# Fitting a minibinder to a helical surface of a glycosyl transferase

The binding site on this glycosyl transferase from Pseudomonadota posed a problem of mixed chemistry. Its largely helical surface was rich in alanine, valine and leucine, interspersed with polar side chains, charges and exposed backbone. A minibinder had to cover nonpolar surface while compensating any polar groups it cut off from water.

All structures and outcomes described here came from computation, not from measurement.

Target sequence: MLSVVIETLNSERALAHTLSALVPAVVEGLLRRVTVIDRGSSDETALVALGAGCSFYAEMDIEAALAEIRTPWVLLLKPGAIPQEGWEEVLRRHMDSDGGTARFSLPEDSGLGTVRKIFGHKATLDAGLLVRLDLLKPLLLDGVAFDLLPQHLRPVRLKHPILPPDED

Starting binder sequence: EWEYLKELHKELVEAGGDAFEGAKKKAEEYREKLKKEGKSKEQVKKEVKLQSKLFQIALKAAYKDEEEEFVKEYEEYLKLKKELQ

The two are predicted to dock like this:
Amino acid sequence: MLSVVIETLNSERALAHTLSALVPAVVEGLLRRVTVIDRGSSDETALVALGAGCSFYAEMDIEAALAEIRTPWVLLLKPGAIPQEGWEEVLRRHMDSDGGTARFSLPEDSGLGTVRKIFGHKATLDAGLLVRLDLLKPLLLDGVAFDLLPQHLRPVRLKHPILPPDED
Amino acid sequence: EWEYLKELHKELVEAGGDAFEGAKKKAEEYREKLKKEGKSKEQVKKEVKLQSKLFQIALKAAYKDEEEEFVKEYEEYLKLKKELQ
Repeated sequence: MLSVVIETLNSERALAHTLSALVPAVVEGLLRRVTVIDRGSSDETALVALGAGCSFYAEMDIEAALAEIRTPWVLLLKPGAIPQEGWEEVLRRHMDSDGGTARFSLPEDSGLGTVRKIFGHKATLDAGLLVRLDLLKPLLLDGVAFDLLPQHLRPVRLKHPILPPDED
Repeated sequence: EWEYLKELHKELVEAGGDAFEGAKKKAEEYREKLKKEGKSKEQVKKEVKLQSKLFQIALKAAYKDEEEEFVKEYEEYLKLKKELQ
């Protein structure tokens, strides 16, 4: 069983794309909860989140948000990230095999992109982050920024692709 | 087509109180329908997966302004549906 956590800021369009990619996991009964932690959006991010069925929390309420998560696994996604078709089955198998913290493959992970990362490129949340709740919760409660979590958790790479968020 | 997708999103929300719960309920109903029609387990899986694609398009249509993108996705859905028949 899986929960998704998404940190948002003025993400009304980007969030809709990410949430739509979660529908197969909802239909198959894999996804228990989507939690949006919002950094103070002034657009319709909250409306998008609530209309889809997300729990919606302000950033200052992150302790309460984490307390509602009852699944052993959490998938962190940036708004606008789109795990590619079949992602839910890949994660289910990884979780069923008691795998470690994991991430999807980014476009630059293939071929030359992988070689160019040899000199200490930092892990990025653009690739998503599949992690156990009991590893995630202490870091977030200690105030570790979402973007720094991959550096702390050191995910293995799954071959399955994700489209990262647009910088626009 | 655009109005159909927006109406489908409304139907999902009405069925479940929100789009995710509505999609889950509609998929369970569709699975039972296909079983009553005598479809194989493999056929049921393919049809429900295709229905999920339709729900993804509908969810995006509720929160986007650009109709042109959704028409292309919907036409692709219809092509896949025809191939299953």

Each candidate was made from the current lead, the best design up to that point, and compared with it. The starting binder was the first lead.

## 1. D18T

The D18T candidate scored level with the starting binder and was not kept. In a binder loop, Asp18 had rested against target Ala52 and Gly53, whereas Thr18 met only Gly53. Neither the negative charge nor that contact with Ala52 appeared to matter much.

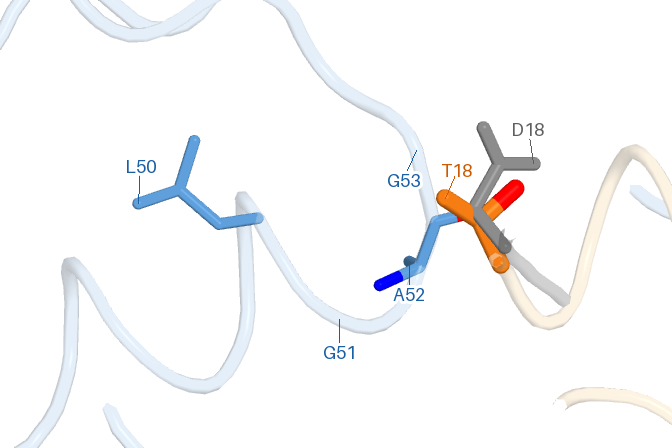
Binder substitution D18T beside target Leu50, Gly51, Ala52 and Gly53, with the old side chain in gray, the new one in orange and target residues in blue. Here and below, any dashes link polar atoms that lie close in one sampled model; the text goes by what most predictions agree on, which may be fewer bonds.

## 2. F20M/K53R/E66D

Together, F20M/K53R/E66D scored below the current lead. Phe20, in binder helix 2, had lain against target Leu19, Val26, Val34 and Ala52. Methionine kept the backbone hydrogen bond to Ala52 but packed against only Leu19 and Val26. In binder helix 3, Lys53 had formed a salt bridge with target Glu85, which arginine only grazed. Shortening binder loop residue Glu66 removed a faint contact with target Arg13.

Binder Gln56 gained a hydrogen bond to the backbone of target Ser20, apparently too little to compensate. Any of the three substitutions could have caused the decline.

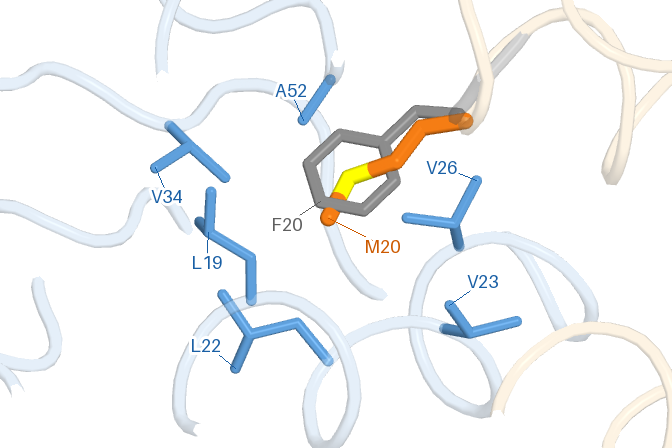
Binder substitution F20M among target Leu19, Leu22, Val23, Val26, Val34 and Ala52.

## 3. K33E

With K33E, the candidate scored about the same as the current lead, which stayed in place. Neither lysine nor glutamate at this position in binder helix 2 made lasting contact with the target, which probably explained why a charge reversal was tolerated.

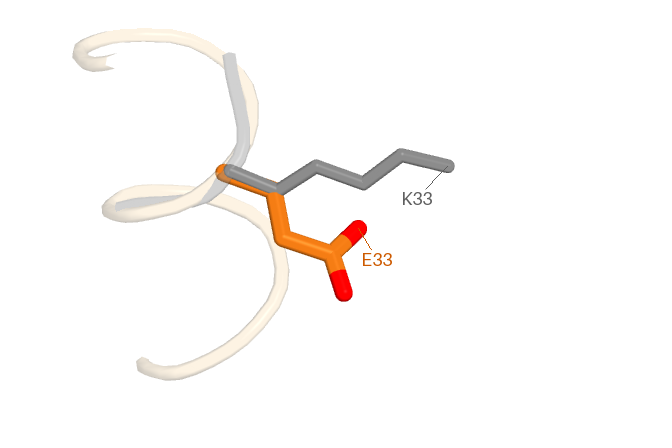
Binder substitution K33E, with no target residue near enough to be drawn.

## 4. F20I/A27M/S52N

The combination F20I/A27M/S52N scored far below the current lead. Beforehand, binder Phe20 had occupied its hydrophobic patch, binder Ala27 in helix 2 had sat against target Val27, and binder Ser52 in helix 3 had brushed target Val23, Pro24 and Val27.

The candidate could not be placed reliably on the target, so its contacts were unknown. Isoleucine branches close to the backbone, and methionine and asparagine need more room than the residues they replaced. A poor fit was therefore plausible, but no single substitution could be blamed.

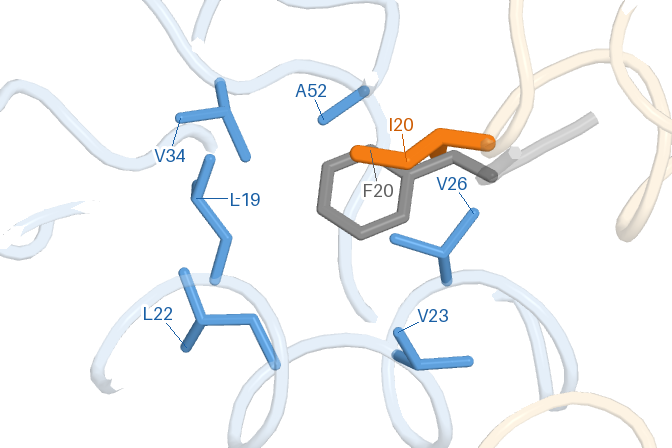
Binder substitution F20I, shown with target Leu19, Val26, Val34, Ala52 and their neighbors.

## 5. D18T/A23V/Q56M

The D18T/A23V/Q56M candidate scored above the current lead and replaced it. In binder helix 2, Ala23 had scarcely reached target Val23 and Val27, while the larger valine packed against target Val26. In binder helix 3, Met56 retained the glutamine's contacts with target Ser20, Val23 and Pro24 and added a hydrogen bond from its own backbone to Ser20. Binder Thr18 again touched only target Gly53.

Since D18T alone had been neutral, the gain probably came from A23V, Q56M or both. Each brought more nonpolar surface to a mostly nonpolar stretch of target helix.

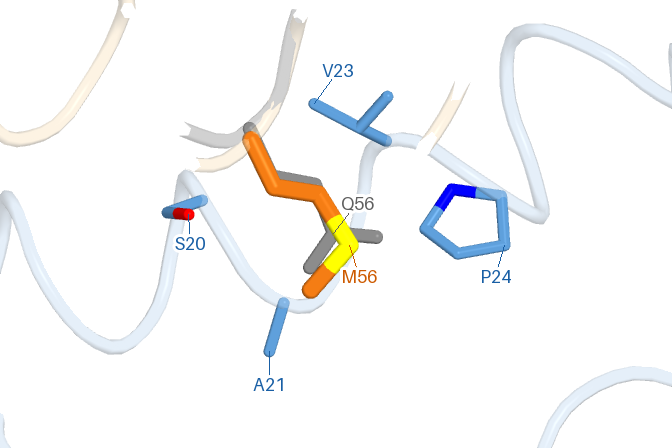
Binder substitution Q56M next to target Ser20, Ala21, Val23 and Pro24.

## 6. A62G

Adding A62G gave a candidate that scored above the current lead, and the substitution was carried forward. Position 62, in binder helix 3, had no persistent target contact as either alanine or glycine. Elsewhere, binder Phe20 reached target Leu22, binder Leu59 reached target Leu19, and binder Tyr63 gained a hydrogen bond to the backbone of target Ala52. Binder Lys60 lost its contact with target His17.

Glycine usually destabilizes a helix, but near the end of this one it may have let neighboring residues settle differently. The contacts offered only this indirect explanation.

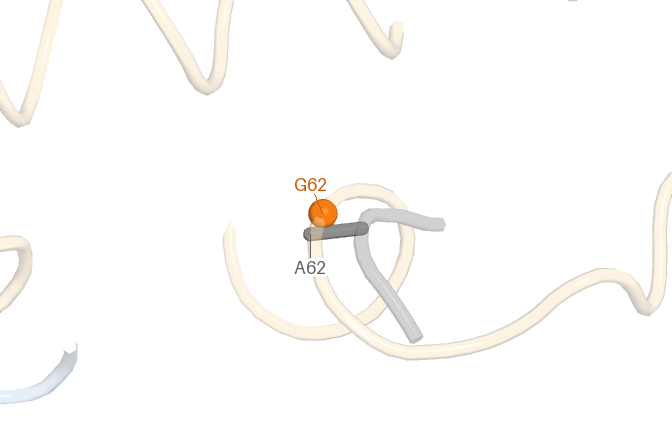
Binder substitution A62G, with no target residue within drawing distance.

## 7. F55I

F55I scored far below the current lead. Phe55, in binder helix 3, had only skimmed target Val23 and Val27, and isoleucine actually packed against that Val23. Binder Lys24 and Lys60 also gained contacts, with target Val26 and His17 respectively.

These added contacts did not explain the large drop. The aromatic ring may have supported the binder's own helical packing, a role that an inventory of interface contacts would miss.

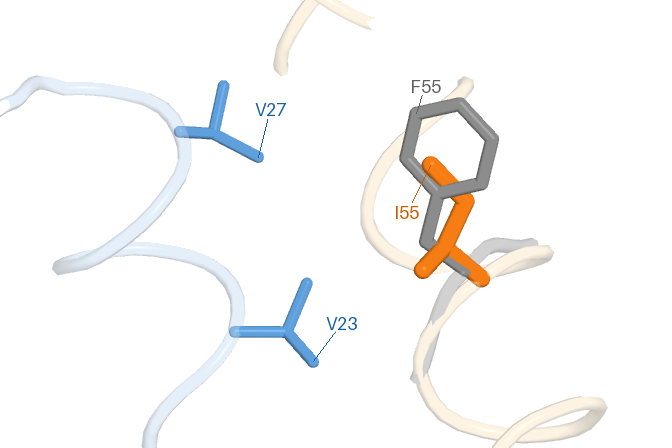
Binder substitution F55I opposite target Val23 and Val27.

## 8. L59N/Y63S/E66Q

The candidate carrying L59N/Y63S/E66Q scored far below the current lead. In binder helix 3, Leu59 had covered target Leu19, Ser20 and Val23, while its neighbor Tyr63 had packed against target Ala16 and Val48 and hydrogen-bonded to the Ala52 backbone. In this lead, binder Glu66 formed a salt bridge with target Arg13 and a hydrogen bond to target His17.

No dependable bound arrangement emerged for the candidate. Removing a leucine, an aromatic ring and a charge at once probably sacrificed both packing and polar pairing, in unknown proportions.

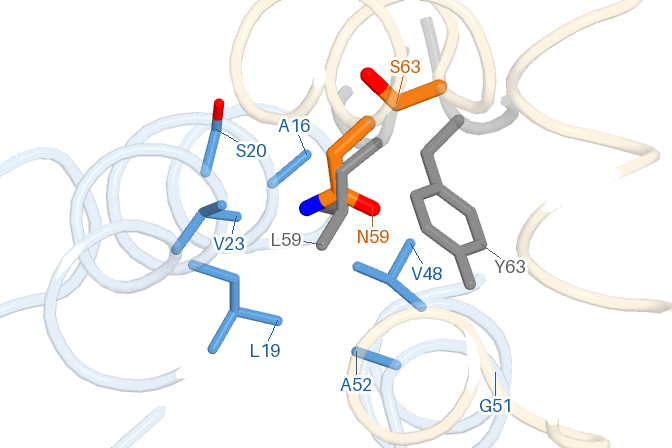
Binder substitutions L59N and Y63S, shown with target Ala16, Leu19, Ser20, Val23, Val48, Gly51 and Ala52.

## 9. Y63F

On its own, Y63F scored far below the current lead. Binder Phe63 still lay against target Ala16 and Val48, but without the hydroxyl it lost the hydrogen bond to the backbone of target Ala52. Binder Leu59, Lys64 and Phe70 also lost their respective contacts with target Val23, Ala16 and His17, while binder Lys60 regained His17.

Tyrosine and phenylalanine differ by one oxygen atom, which made this an unusually clean comparison. It suggested that the hydroxyl both satisfied a target backbone group and positioned this part of the binder.

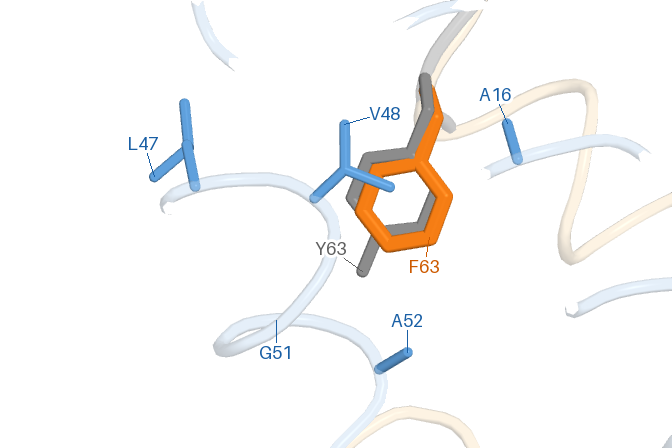
Binder substitution Y63F near target Ala16, Leu47, Val48, Gly51 and Ala52.

## 10. F20L

The F20L candidate scored on a par with the current lead, so phenylalanine stayed. Binder Leu20 preserved the packing and backbone hydrogen bond with target Ala52 but gave up target Leu19, Leu22, Val26 and Val34. Target Val23 gained a contact with binder Val23 and lost one with binder Leu59.

So much lost packing might have been expected to carry a cost. The result implied that the ring was dispensable when a suitable nonpolar side chain and the backbone bond remained.

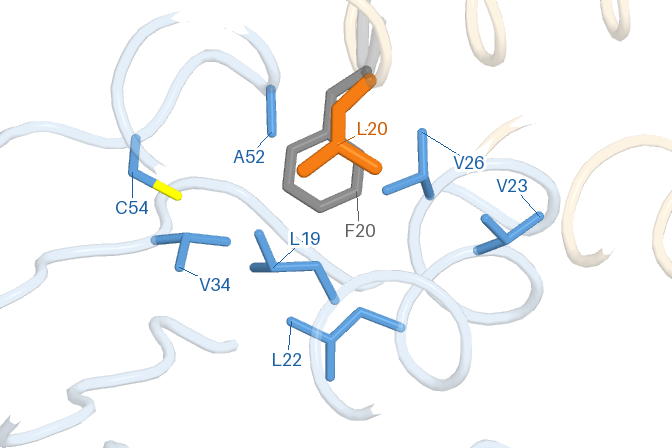
Binder substitution F20L amid target Leu19, Leu22, Val23, Val26, Val34, Ala52 and Cys54.

## 11. E66Y

After E66Y, the design scored below the current lead. Binder Glu66 had paired with target Arg13 and hydrogen-bonded to target His17. Tyrosine instead lay against target Arg13, Ala16 and His17 and bonded to the Arg13 backbone. Binder Leu59, Lys64 and Phe70 shed the same contacts as with Y63F, and binder Lys60 again met target His17.

Broader packing apparently could not replace a negative charge beside the arginine, although the surrounding losses may also have contributed.

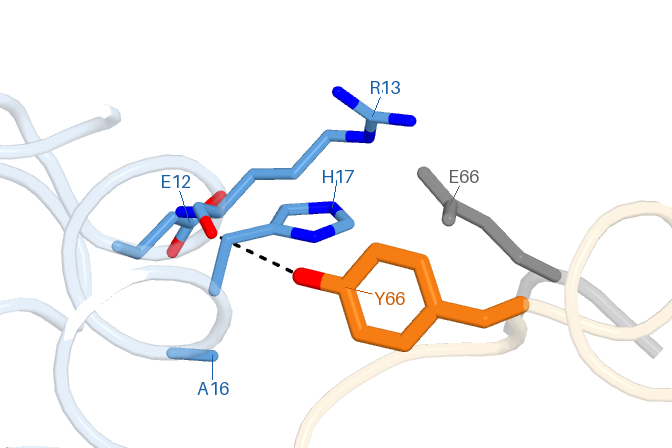
Binder substitution E66Y alongside target Glu12, Arg13, Ala16 and His17.

## 12. K64L

K64L scored above the current lead and became the new one. Binder loop residue Lys64 had packed against target Arg13, Ala16 and His17 and hydrogen-bonded to His17, but it had also held a positive charge close to that of Arg13. Leucine kept the packing without the charge.

Relief of that repulsion was the likeliest benefit. It seemed to outweigh losing both the hydrogen bond and the contact between binder Phe20 and target Leu22.

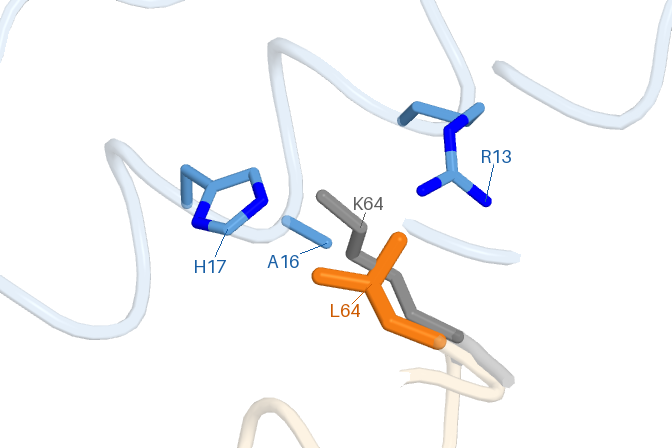
Binder substitution K64L facing target Arg13, Ala16 and His17.

## 13. K60N

The K60N substitution scored below the current lead. In binder helix 3, Lys60 had leaned on target Ser20, whereas asparagine hydrogen-bonded to that serine through both backbone and side chain. Binder Ser52 gained packing with target Val27. However, binder Met56 lost its hydrogen bond to target Ser20, binder Leu59 left target Leu19, and binder Glu66 lost its bond to target His17.

The new bonds seemed to come at the expense of existing interactions. Asparagine's weaker preference for helices may have added to the cost.

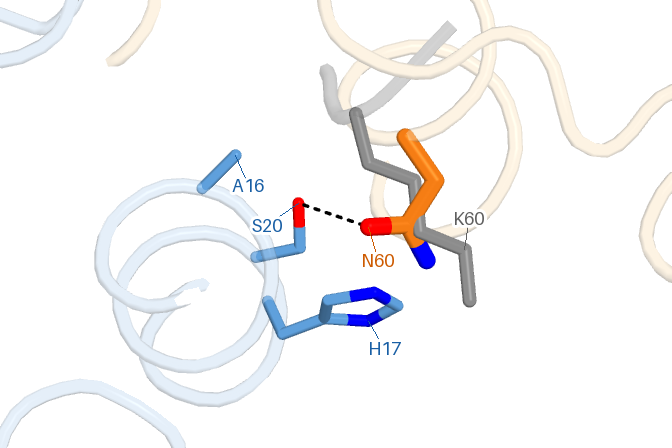
Binder substitution K60N close to target Ala16, His17 and Ser20.

## 14. A19F

With A19F, the candidate scored roughly even with the current lead and was not adopted. At the start of binder helix 2, Phe19 kept the alanine's backbone hydrogen bond to target Gly51 and added packing against target Ala52. Binder Ser52 and Leu59 picked up target Val27 and Ala16 respectively, but Leu59 left target Val23, and binder Glu66 lost its bond to target His17. The gains and losses may have cancelled at a position that acted mainly through its backbone.

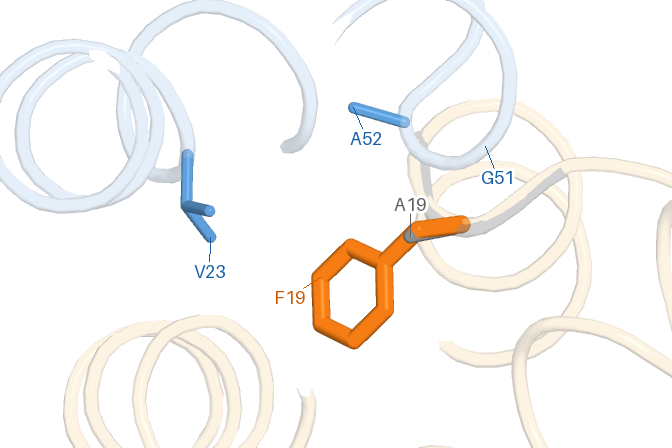
Binder substitution A19F by target Val23, Gly51 and Ala52.

## 15. F20K

F20K scored far below the current lead. Binder Phe20 had nestled among target Leu19, Val26, Val34 and Ala52, and the lysine variant yielded no trustworthy model of the complex. Because leucine had been tolerated here, loss of the ring was an unlikely explanation by itself. More probably, a charged amine was too costly to bury among nonpolar side chains.

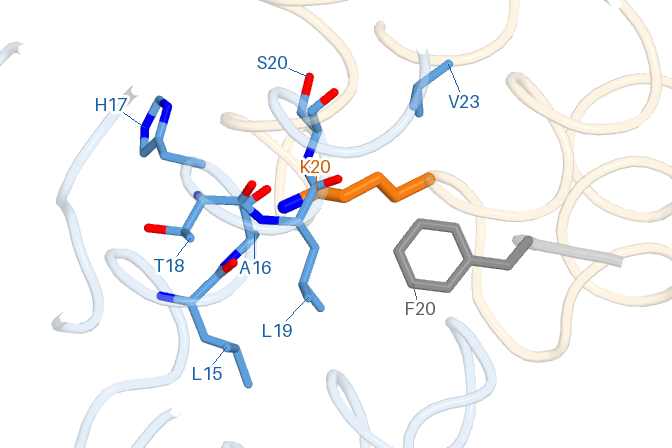
Binder substitution F20K, overlaid on the earlier design's pose, with target residues including Ala16, Leu19, Ser20 and Val23.

## The final design and what this target wants

The best design was candidate 12, which carried D18T/A23V/Q56M/A62G/K64L. It scored far above the starting binder, and its interface was predicted with confidence.

Final binder sequence: EWEYLKELHKELVEAGGTAFEGVKKKAEEYREKLKKEGKSKEQVKKEVKLQSKLFMIALKAGYLDEEEEFVKEYEEYLKLKKELQ

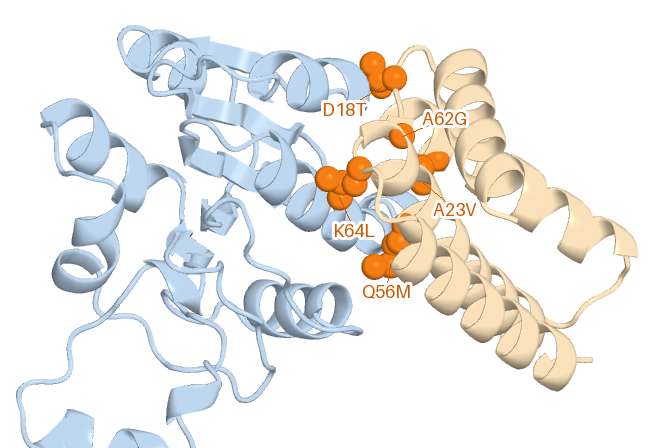
The whole final complex, with the target in pale blue, the binder in pale orange and side chains that differ from the start as orange spheres.

The predictions favored nonpolar cover for target Leu19, Val23, Pro24, Val26 and Val27, supplied by binder Phe20, Val23, Ala27, Met56 and Leu59. Of these, only position 20 was varied alone, and it accepted leucine as well as phenylalanine. Next to this patch, the backbone of target Gly51 and Ala52 was held by hydrogen bonds from the binder backbone at positions 19 and 20 and from binder Tyr63, whose hydroxyl was strongly preferred.

Near target Arg13, the predictions favored glutamate at binder position 66 and uncharged leucine at 64. Elsewhere in the binder, they preferred lysine to asparagine at 60, glycine to alanine at 62 and phenylalanine to isoleucine at 55, the last two despite little or no target contact. Binder Lys53 retained its salt bridge with target Glu85, although its value was never isolated.

For predicted binding, the changes to avoid were putting a charge in the hydrophobic patch, placing a positive side chain beside target Arg13, removing the binder's Tyr63 hydroxyl or Phe55 ring, and adding contacts that disturbed established ones nearby.